Engineer: The target is a lipoprotein from Halomonas, and the binder is a nanobody; both are numbered sequentially along the chains shown.
Target: MKALAGITIISAALLAGCESGDIKTAKETVASELRDPESAQFRNIIKTKENEWGVVTVCGEVNGKNSYGGYVGFQRFVNSPPSNRVYMEKSWLTFDDLWDDNCSNS
Starting nanobody: DVQLVESGGGLVQPGGSLRLSCAASESIFRPGLMAWYRQGPGEQRELVAVIRSDGSTLYADSVKGRFTISRDNAKNMVYLLMSNLRPEDTAVYYCNRHPLGPWGQGTQVTVSS
Structures and outcomes alike are computed, not measured: each sequence change is judged by how a structure prediction model scores the interface. The first mutant carries one replacement in CDR3, H98→N. How does it compare with the starting design?

Analyst: It is predicted to improve binding strongly, so N98 is carried forward and this mutant becomes the reference. In the starting design, the binder's H98 rests against L98 and D101 of the target. N98 instead forms a hydrogen bond with the target's N102. Nearby, the binder's L100 also gains contact with S80, while framework residue V2 gives up W53 and Q3 picks up a hydrogen bond to it. A likely reason for the gain is that a small polar amide suits the polar N102.

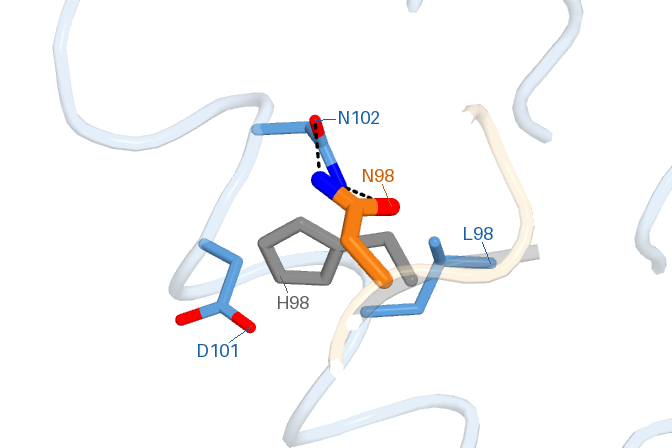
The H98→N replacement, with the old side chain in gray, the new one in orange and target residues L98, D101 and N102 in blue. Each close-up shows one of several predicted models, with close polar atoms joined by dashes; the discussion ignores those that don't recur across predictions.

Engineer: Next comes a mutant with four replacements: R30→K/L33→Y in CDR1 and R97→A/L100→I in CDR3. What happens to it?

Analyst: This combination is predicted to impair binding, and the reference stays as it was. Two replacements bring new contacts: K30 forms a salt bridge with the target's D101, and Y33 hydrogen-bonds to that same residue. Against this, A97 loses the salt bridge that R97 makes with D101, and I100 touches fewer target residues than L100, giving up T57, V78, L98's neighbor N102 and nothing in exchange. Perhaps the new polar contacts don't make up for the missing arginine charge, but the four changes can't be separated.

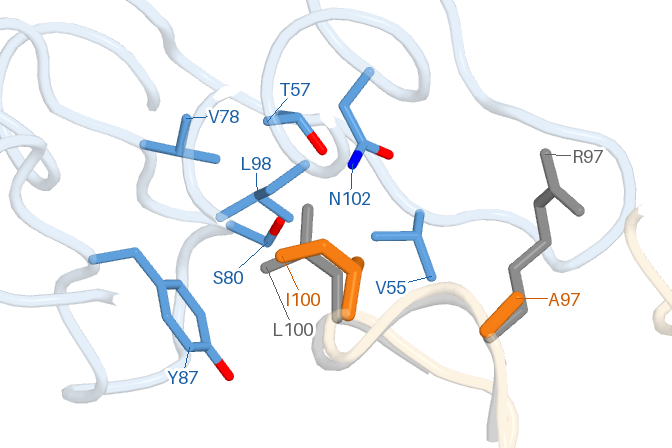
The L100→I and R97→A replacements beside target residues V55, T57, V78, S80, Y87, L98 and N102.

Engineer: The next mutant also changes both loops, with S27→F/R30→L in CDR1 and P99→V/P102→F in CDR3. How does it fare?

Analyst: Binding is predicted to be strongly impaired, so none of the four is kept. In the reference, P99 lies against Y87, W92 and L98 of the target, and P102 against W53. S27 and R30 make only marginal contact. For the mutant, the model gives no placement reliable enough to read contacts from. The result therefore counts against the set as a whole, without showing which replacement does the damage or how.

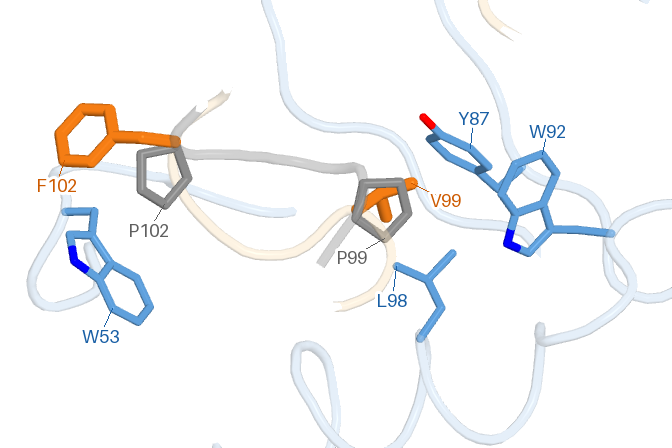
The P99→V and P102→F replacements laid onto the earlier design's pose, with target residues W53, Y87, W92 and L98.

Engineer: Now a single replacement in CDR1, L33→R. Does a positive charge help at this position?

Analyst: Not in this reference: the mutant is predicted to impair binding strongly. The contacts alone look favorable. L33 touches T94 and D97 of the target, whereas R33 forms salt bridges with both D97 and D101. However, the binder's R52 already pairs with D97. One possible reason for the loss is that two arginines now share that acidic residue, bringing like charges close together. The reference keeps L33.

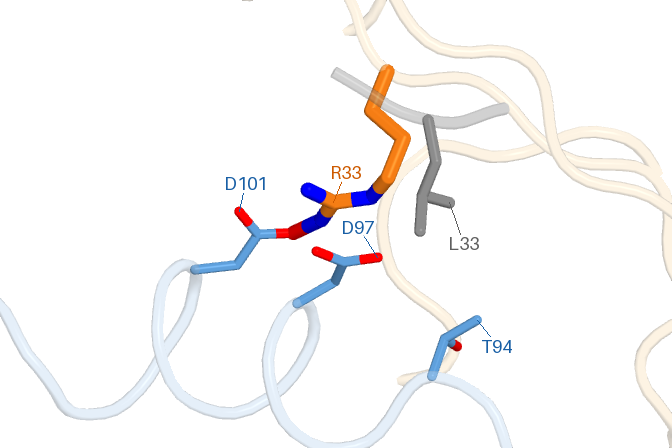
The L33→R replacement beside target residues T94, D97 and D101.

Engineer: Then a four-part mutant: L33→I in CDR1, R52→Y/L58→I in CDR2 and N98→H in CDR3. What is its outcome?

Analyst: It is predicted to impair binding, so the reference is unchanged. I33 keeps the contacts of L33, and Y52 trades the salt bridge with the target's D97 for a hydrogen bond and surface contact with the same residue. I58 only grazes L93 and T94. H98 returns to resting against L98 and D101, without the hydrogen bond from N98 to N102. Losing that bond may contribute, but this mutant can't assign the blame.

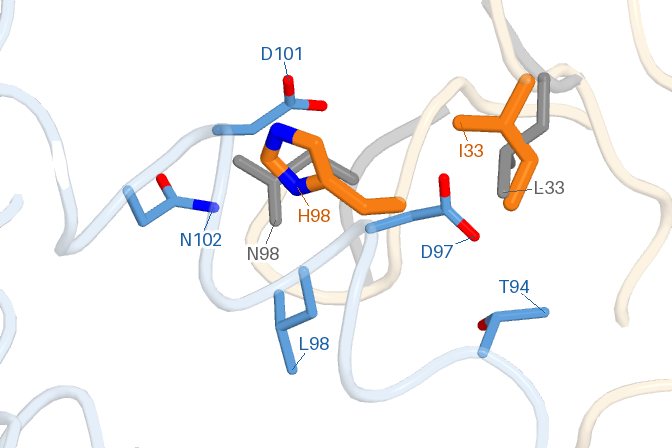
The N98→H and L33→I replacements beside target residues T94, D97, L98, D101 and N102.

Engineer: The following mutant stays entirely within CDR3: N98→D/P99→L/L100→Q/P102→V. How does it do?

Analyst: Poorly: a strong loss of binding is predicted, and the reference stands. There, N98 bonds to the target's N102, while L100 sits among T57, V78, S80, Y87, L98 and N102. P99 and P102 add contacts with the target's aromatic residues. The mutant has no dependable predicted arrangement, so its own contacts can't be described. Replacing the greasy L100 with polar glutamine could plausibly hurt, though three other changes come with it.

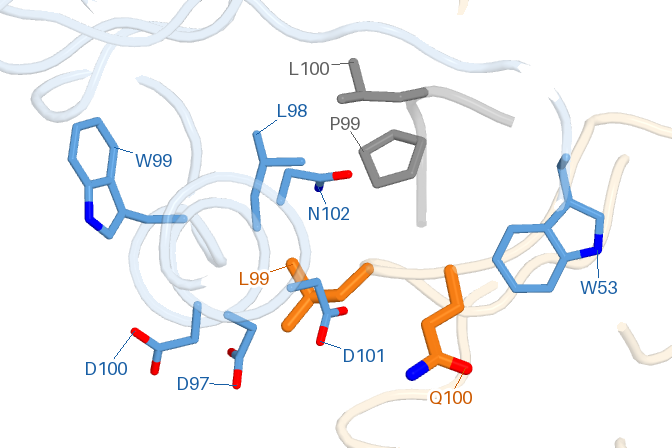
The P99→L and L100→Q replacements laid onto the earlier design's pose, with target residues W53, D97, L98, W99, D100, D101 and N102.

Engineer: Next is R52→Y in CDR2, this time alone. What does the replacement do?

Analyst: It is predicted to improve binding, and Y52 joins N98 in the new reference. R52 makes a salt bridge with the target's D97; Y52 keeps hold of D97 through a hydrogen bond and surface contact. Elsewhere, V2 and the backbone of S27 engage W53, and L58 reaches L93, while Q3 and I28 let go of W53. Tyrosine may suit this spot because it offers both an aromatic surface and a polar hydroxyl.

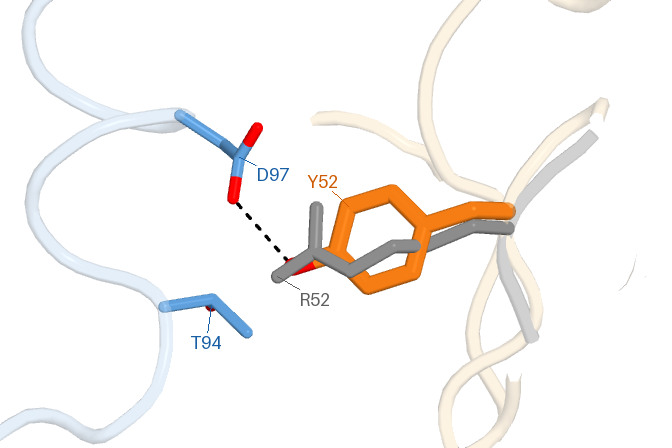
The R52→Y replacement beside target residues T94 and D97.

Engineer: With Y52 in place, the next mutant has G101→A in CDR3, which adds a single methyl group. Is that tolerated?

Analyst: Binding is predicted to be impaired, so G101 stays in the reference. The changed residue itself gains contact: G101 only skims W53 and V55 of the target, while A101 rests against W53. The losses are elsewhere. The backbone of S27 no longer hydrogen-bonds to W53, R30 loses its salt bridge with the target's E52, and R97 moves off W53. The added bulk may disturb these neighbors, but the contacts don't prove it.

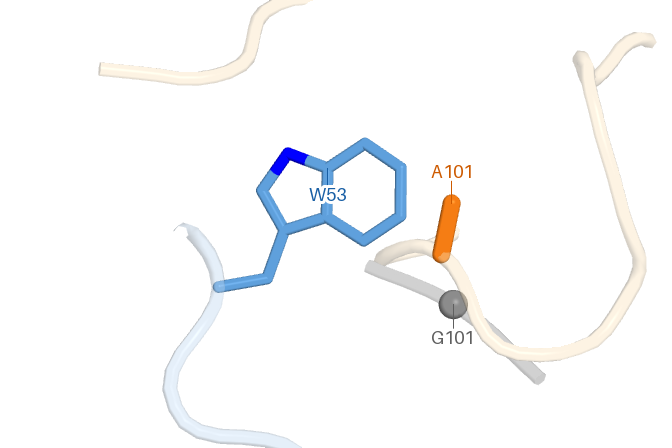
The G101→A replacement beside target residue W53.

Engineer: Back in CDR2, the next replacement is Y52→N. Can a smaller polar residue do the same job?

Analyst: The prediction says no, with binding strongly impaired. Y52 both hydrogen-bonds to and lies against the target's D97; N52 makes no steady contact with the target at all. The contacts of V2 and S27 with W53 also disappear, as does the salt bridge between R30 and E52. A sensible inference is that asparagine is too small to replace the tyrosine's reach and aromatic surface. Y52 remains.

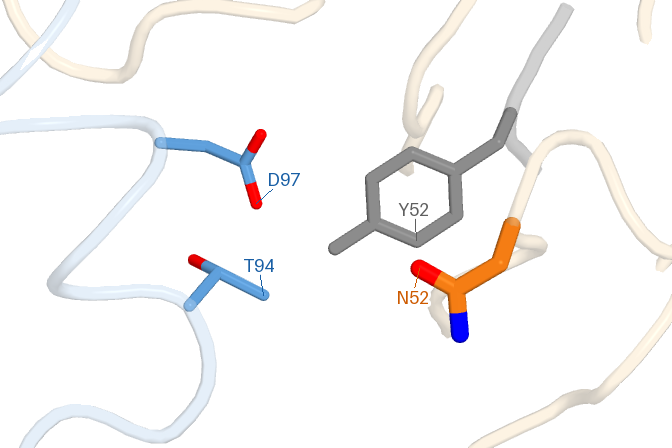
The Y52→N replacement beside target residues T94 and D97.

Engineer: Now P102→Y, alone in CDR3. How does an aromatic side chain behave there?

Analyst: This mutant is predicted to impair binding strongly, and the reference keeps P102. The direct contact doesn't explain the result, since proline and tyrosine both rest against the target's W53. What changes is the surroundings: S27 loses its backbone hydrogen bond to W53, R30 its salt bridge with E52, and R97 its contact with W53. Tyrosine's greater size may be what upsets them.

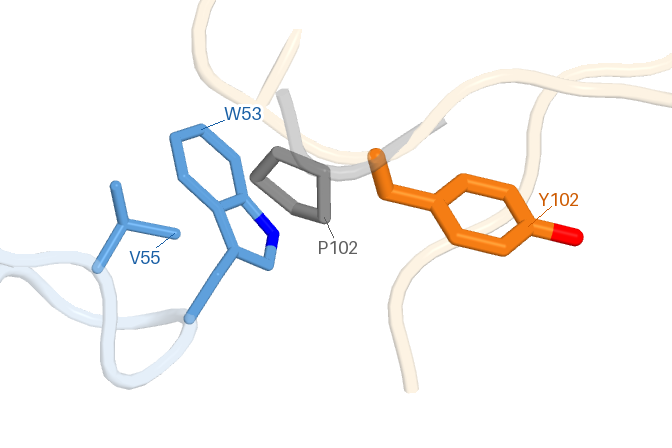
The P102→Y replacement beside target residues W53 and V55.

Engineer: Another tyrosine follows in CDR3, P99→Y. What is the effect?

Analyst: A strong loss of binding is predicted, so P99 is retained. In the reference, the backbone of P99 hydrogen-bonds to the target's Y87, and its side chain lies against Y87, W92 and L98. With Y99, the model no longer offers a binding arrangement that can be trusted. The bulkier side chain may not fit where the compact proline sits, but that can't be checked from contacts.

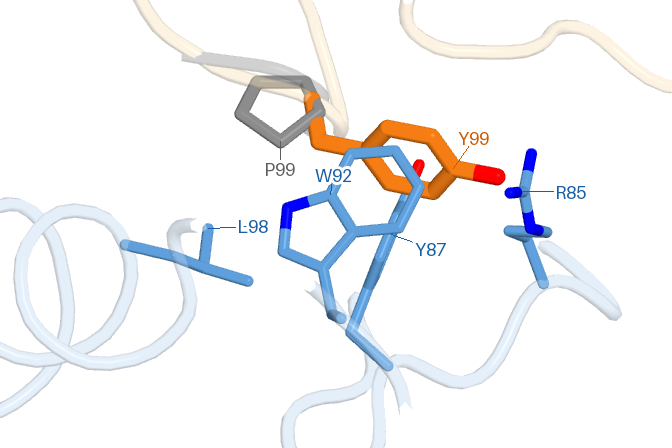
The P99→Y replacement laid onto the earlier design's pose, with target residues R85, Y87, W92 and L98.

Engineer: The next mutant combines P31→L/L33→R in CDR1 with G101→A/P102→S in CDR3. Where does it land?

Analyst: It is predicted to improve binding, and all four replacements enter the reference. R33 forms salt bridges with D97 and D101 of the target, A101 rests against W53, and framework residue L47 gains T94. L31, like P31, has no steady target contact, and S102 gives up the W53 contact of P102. V2, S27 and R30 lose contacts too. Both R33 and A101 fare badly when introduced alone in earlier references, so context matters. Here R33 shares D97 with the uncharged Y52 rather than with R52, which may ease the crowding of charge. The gain still belongs to the set.

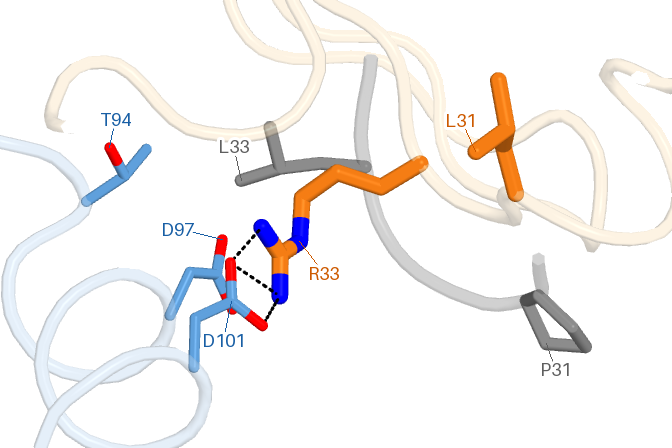
The L33→R and P31→L replacements beside target residues T94, D97 and D101.

Engineer: From that reference, a mutant changes Y52→E/L58→W in CDR2 and R97→G/L100→D in CDR3. What results?

Analyst: Binding is predicted to be strongly impaired, and all four are dropped. The reference has Y52 on the target's D97, L58 on L93, R97 paired with D101, and L100 among V55, Y87, L98 and N102. No believable placement emerges for the mutant. An acidic residue at 52 could repel D97, which is one plausible cause among several that can't be separated here.

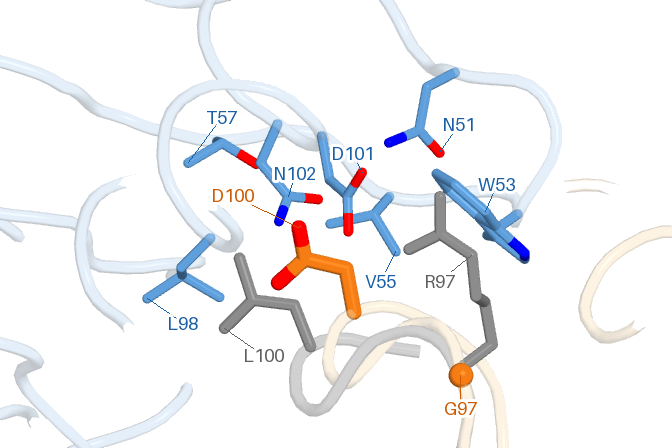
The L100→D and R97→G replacements laid onto the earlier design's pose, with target residues N51, W53, V55, T57, L98, D101 and N102.

Engineer: Next, N98→H alone puts the original histidine back into CDR3. Does it matter in this background?

Analyst: It does: the mutant is predicted to impair binding strongly. N98 in the reference touches the target's W53 and hydrogen-bonds to N102. The model can't place the histidine version with any assurance, so what replaces those contacts is unknown. Still, this single change agrees with the first mutant, where going from histidine to asparagine brings a large predicted gain. The smaller amide appears to suit the site better.

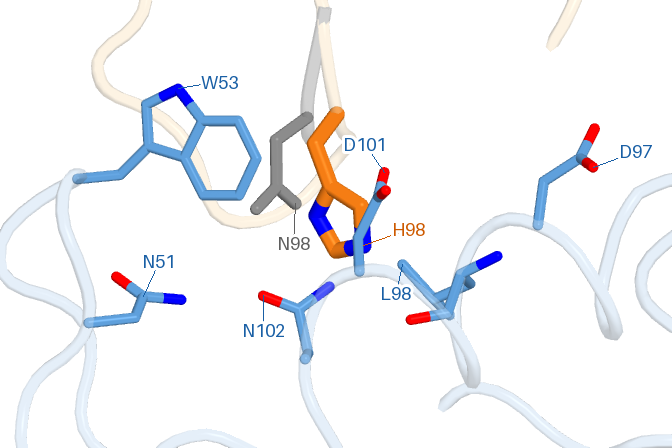
The N98→H replacement laid onto the earlier design's pose, with target residues N51, W53, D97, L98, D101 and N102.

Engineer: A broader mutant follows: R33→Y in CDR1, Y52→H in CDR2 and N98→F/L100→V in CDR3. How is it ranked?

Analyst: Far below the reference, with a strong loss of binding predicted. It replaces the arginine that pairs with D97 and D101, the tyrosine on D97, the asparagine bonded to N102 and the leucine among the target's nonpolar residues. The resulting complex is too uncertain to interpret in detail. Phenylalanine's side chain can't supply the hydrogen bond made by N98, which may be part of the problem.

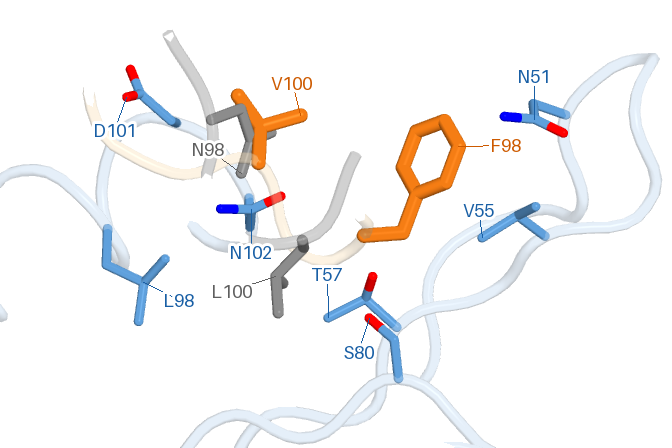
The L100→V and N98→F replacements beside target residues N51, V55, T57, S80, L98, D101 and N102.

Engineer: The next set is Y52→H/L58→W in CDR2 with R97→E/L100→G in CDR3. Does it hold up?

Analyst: It doesn't; binding is again predicted to be strongly impaired. R97 in the reference touches W53 and forms a salt bridge with the target's D101. Glutamate reverses that charge, so repulsion from D101 is a reasonable suspicion. G100 also removes the whole leucine side chain. With no reliable pose and four changes at once, neither can be singled out.

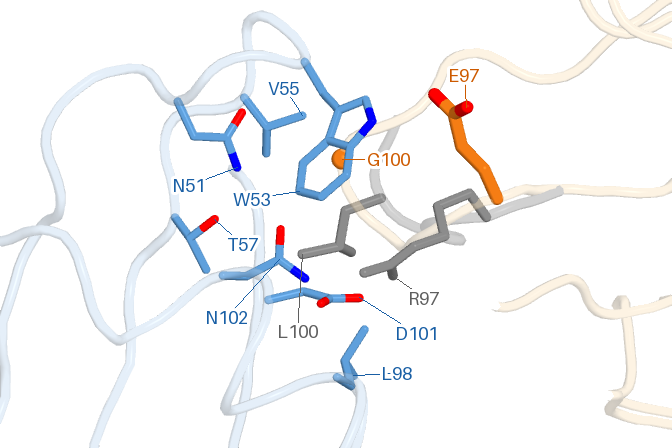
The L100→G and R97→E replacements laid onto the earlier design's pose, with target residues N51, W53, V55, T57, L98, D101 and N102.

Engineer: Now L100→R, a single replacement in CDR3. What does the prediction say?

Analyst: Binding is predicted to be strongly impaired, so L100 is kept. The leucine lies against V55, Y87, L98 and N102 of the target, a largely nonpolar setting. A long, charged arginine is probably a poor match for it. The model finds no convincing arrangement for the mutant, so its new contacts remain unknown, but here the loss does trace to this one position.

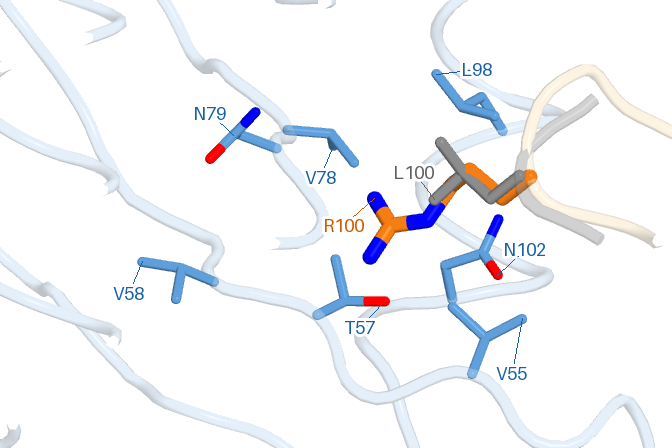
The L100→R replacement laid onto the earlier design's pose, with target residues V55, T57, V58, V78, N79, L98 and N102.

Engineer: In CDR1, R33→I now swaps the charge for a nonpolar side chain. Is the arginine needed in this background?

Analyst: The prediction suggests so, because the mutant is strongly impaired in its expected binding. I33 still touches T94 and D97, but both salt bridges, to D97 and D101, are gone. V50 gains T94 and S102 gains W53, while L47 loses T94 and both R97 and N98 come away from W53. The missing positive charge beside two acidic target residues is the likeliest cause. R33 stays.

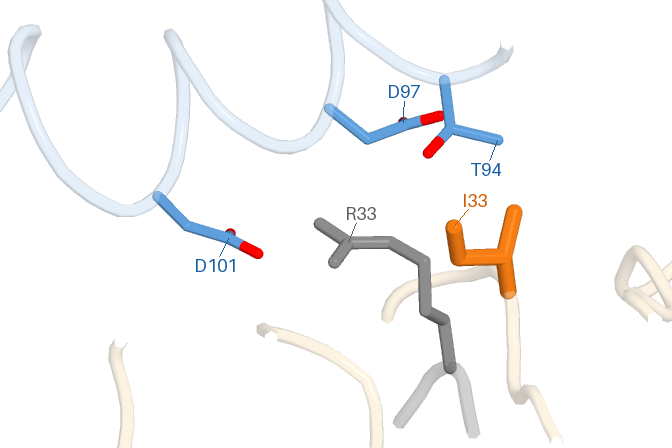
The R33→I replacement beside target residues T94, D97 and D101.

Engineer: Last in this series is L58→I in CDR2, a change of shape with little change in character. Does it shift anything?

Analyst: Predicted binding is essentially unchanged, and the reference keeps L58. Leucine touches the target's L93; isoleucine touches L93 and also T94. The two side chains are similar in size and equally nonpolar, which probably explains why either serves.

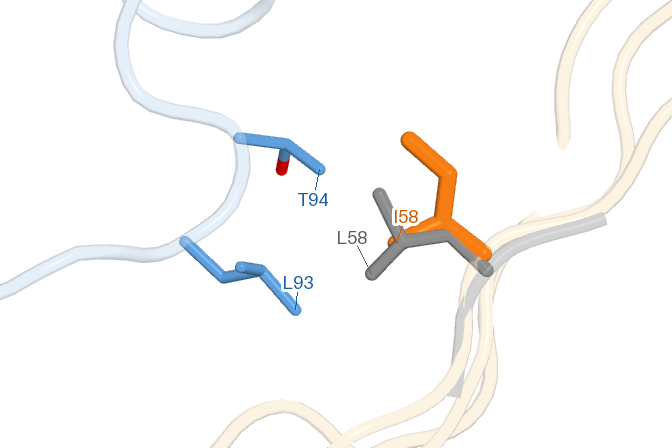
The L58→I replacement beside target residues L93 and T94.

Engineer: Which design is the overall best, and what does it contain?

Analyst: It is the mutant that introduces P31→L/L33→R/G101→A/P102→S, on top of H98→N and R52→Y. Its binding is predicted to be much better than that of the starting design, and the model is confident in its interface.
Final nanobody: DVQLVESGGGLVQPGGSLRLSCAASESIFRLGRMAWYRQGPGEQRELVAVIYSDGSTLYADSVKGRFTISRDNAKNMVYLLMSNLRPEDTAVYYCNRNPLASWGQGTQVTVSS

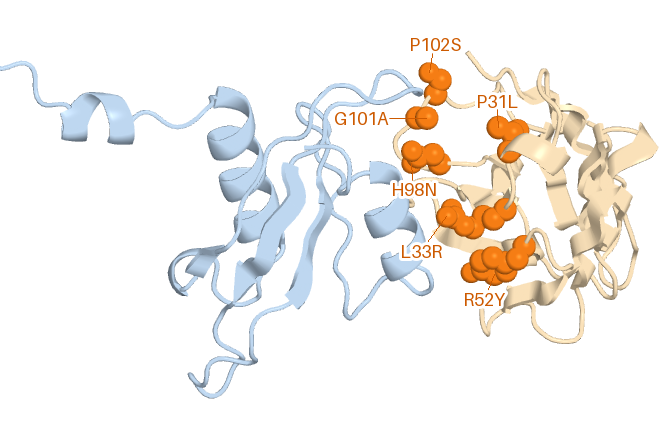
The whole final complex, with the target in pale blue, the binder in pale orange and the side chains that differ from the start as orange spheres.

Engineer: What does this target want from a binder?

Analyst: The predictions favor matching three features of its surface.

The first is acidic, around D97 and D101. They favor a positive charge at binder position 33, but only in the right company: arginine there does badly beside R52 and well in the set built on Y52. At 52, tyrosine is favored over both arginine and asparagine. R97 pairs with D101 and looks worth keeping, though it is only ever changed alongside other residues.

The second is nonpolar, around V55, Y87, W92, L93 and L98. Leucine at 100 is favored and arginine is disfavored; the other substitutes tried there all sit in losing combinations, so they are less certain. Proline at 99 is favored over tyrosine. At 58, leucine and isoleucine appear interchangeable.

The third is N102, where asparagine at binder position 98 is favored over histidine in two backgrounds.

Near W53, caution is advisable. Tyrosine at 102 is disfavored, while serine is accepted within the winning set. Alanine at 101 loses alone yet belongs to that same set, so its own value is unresolved, as is that of L31, which has no steady target contact.

Overall, the predictions advise against placing a charge in the nonpolar patch, losing the positive charge at 33 once Y52 is present, or adding bulk at 99 and 102. They also show that a replacement should be judged again when its neighbors change.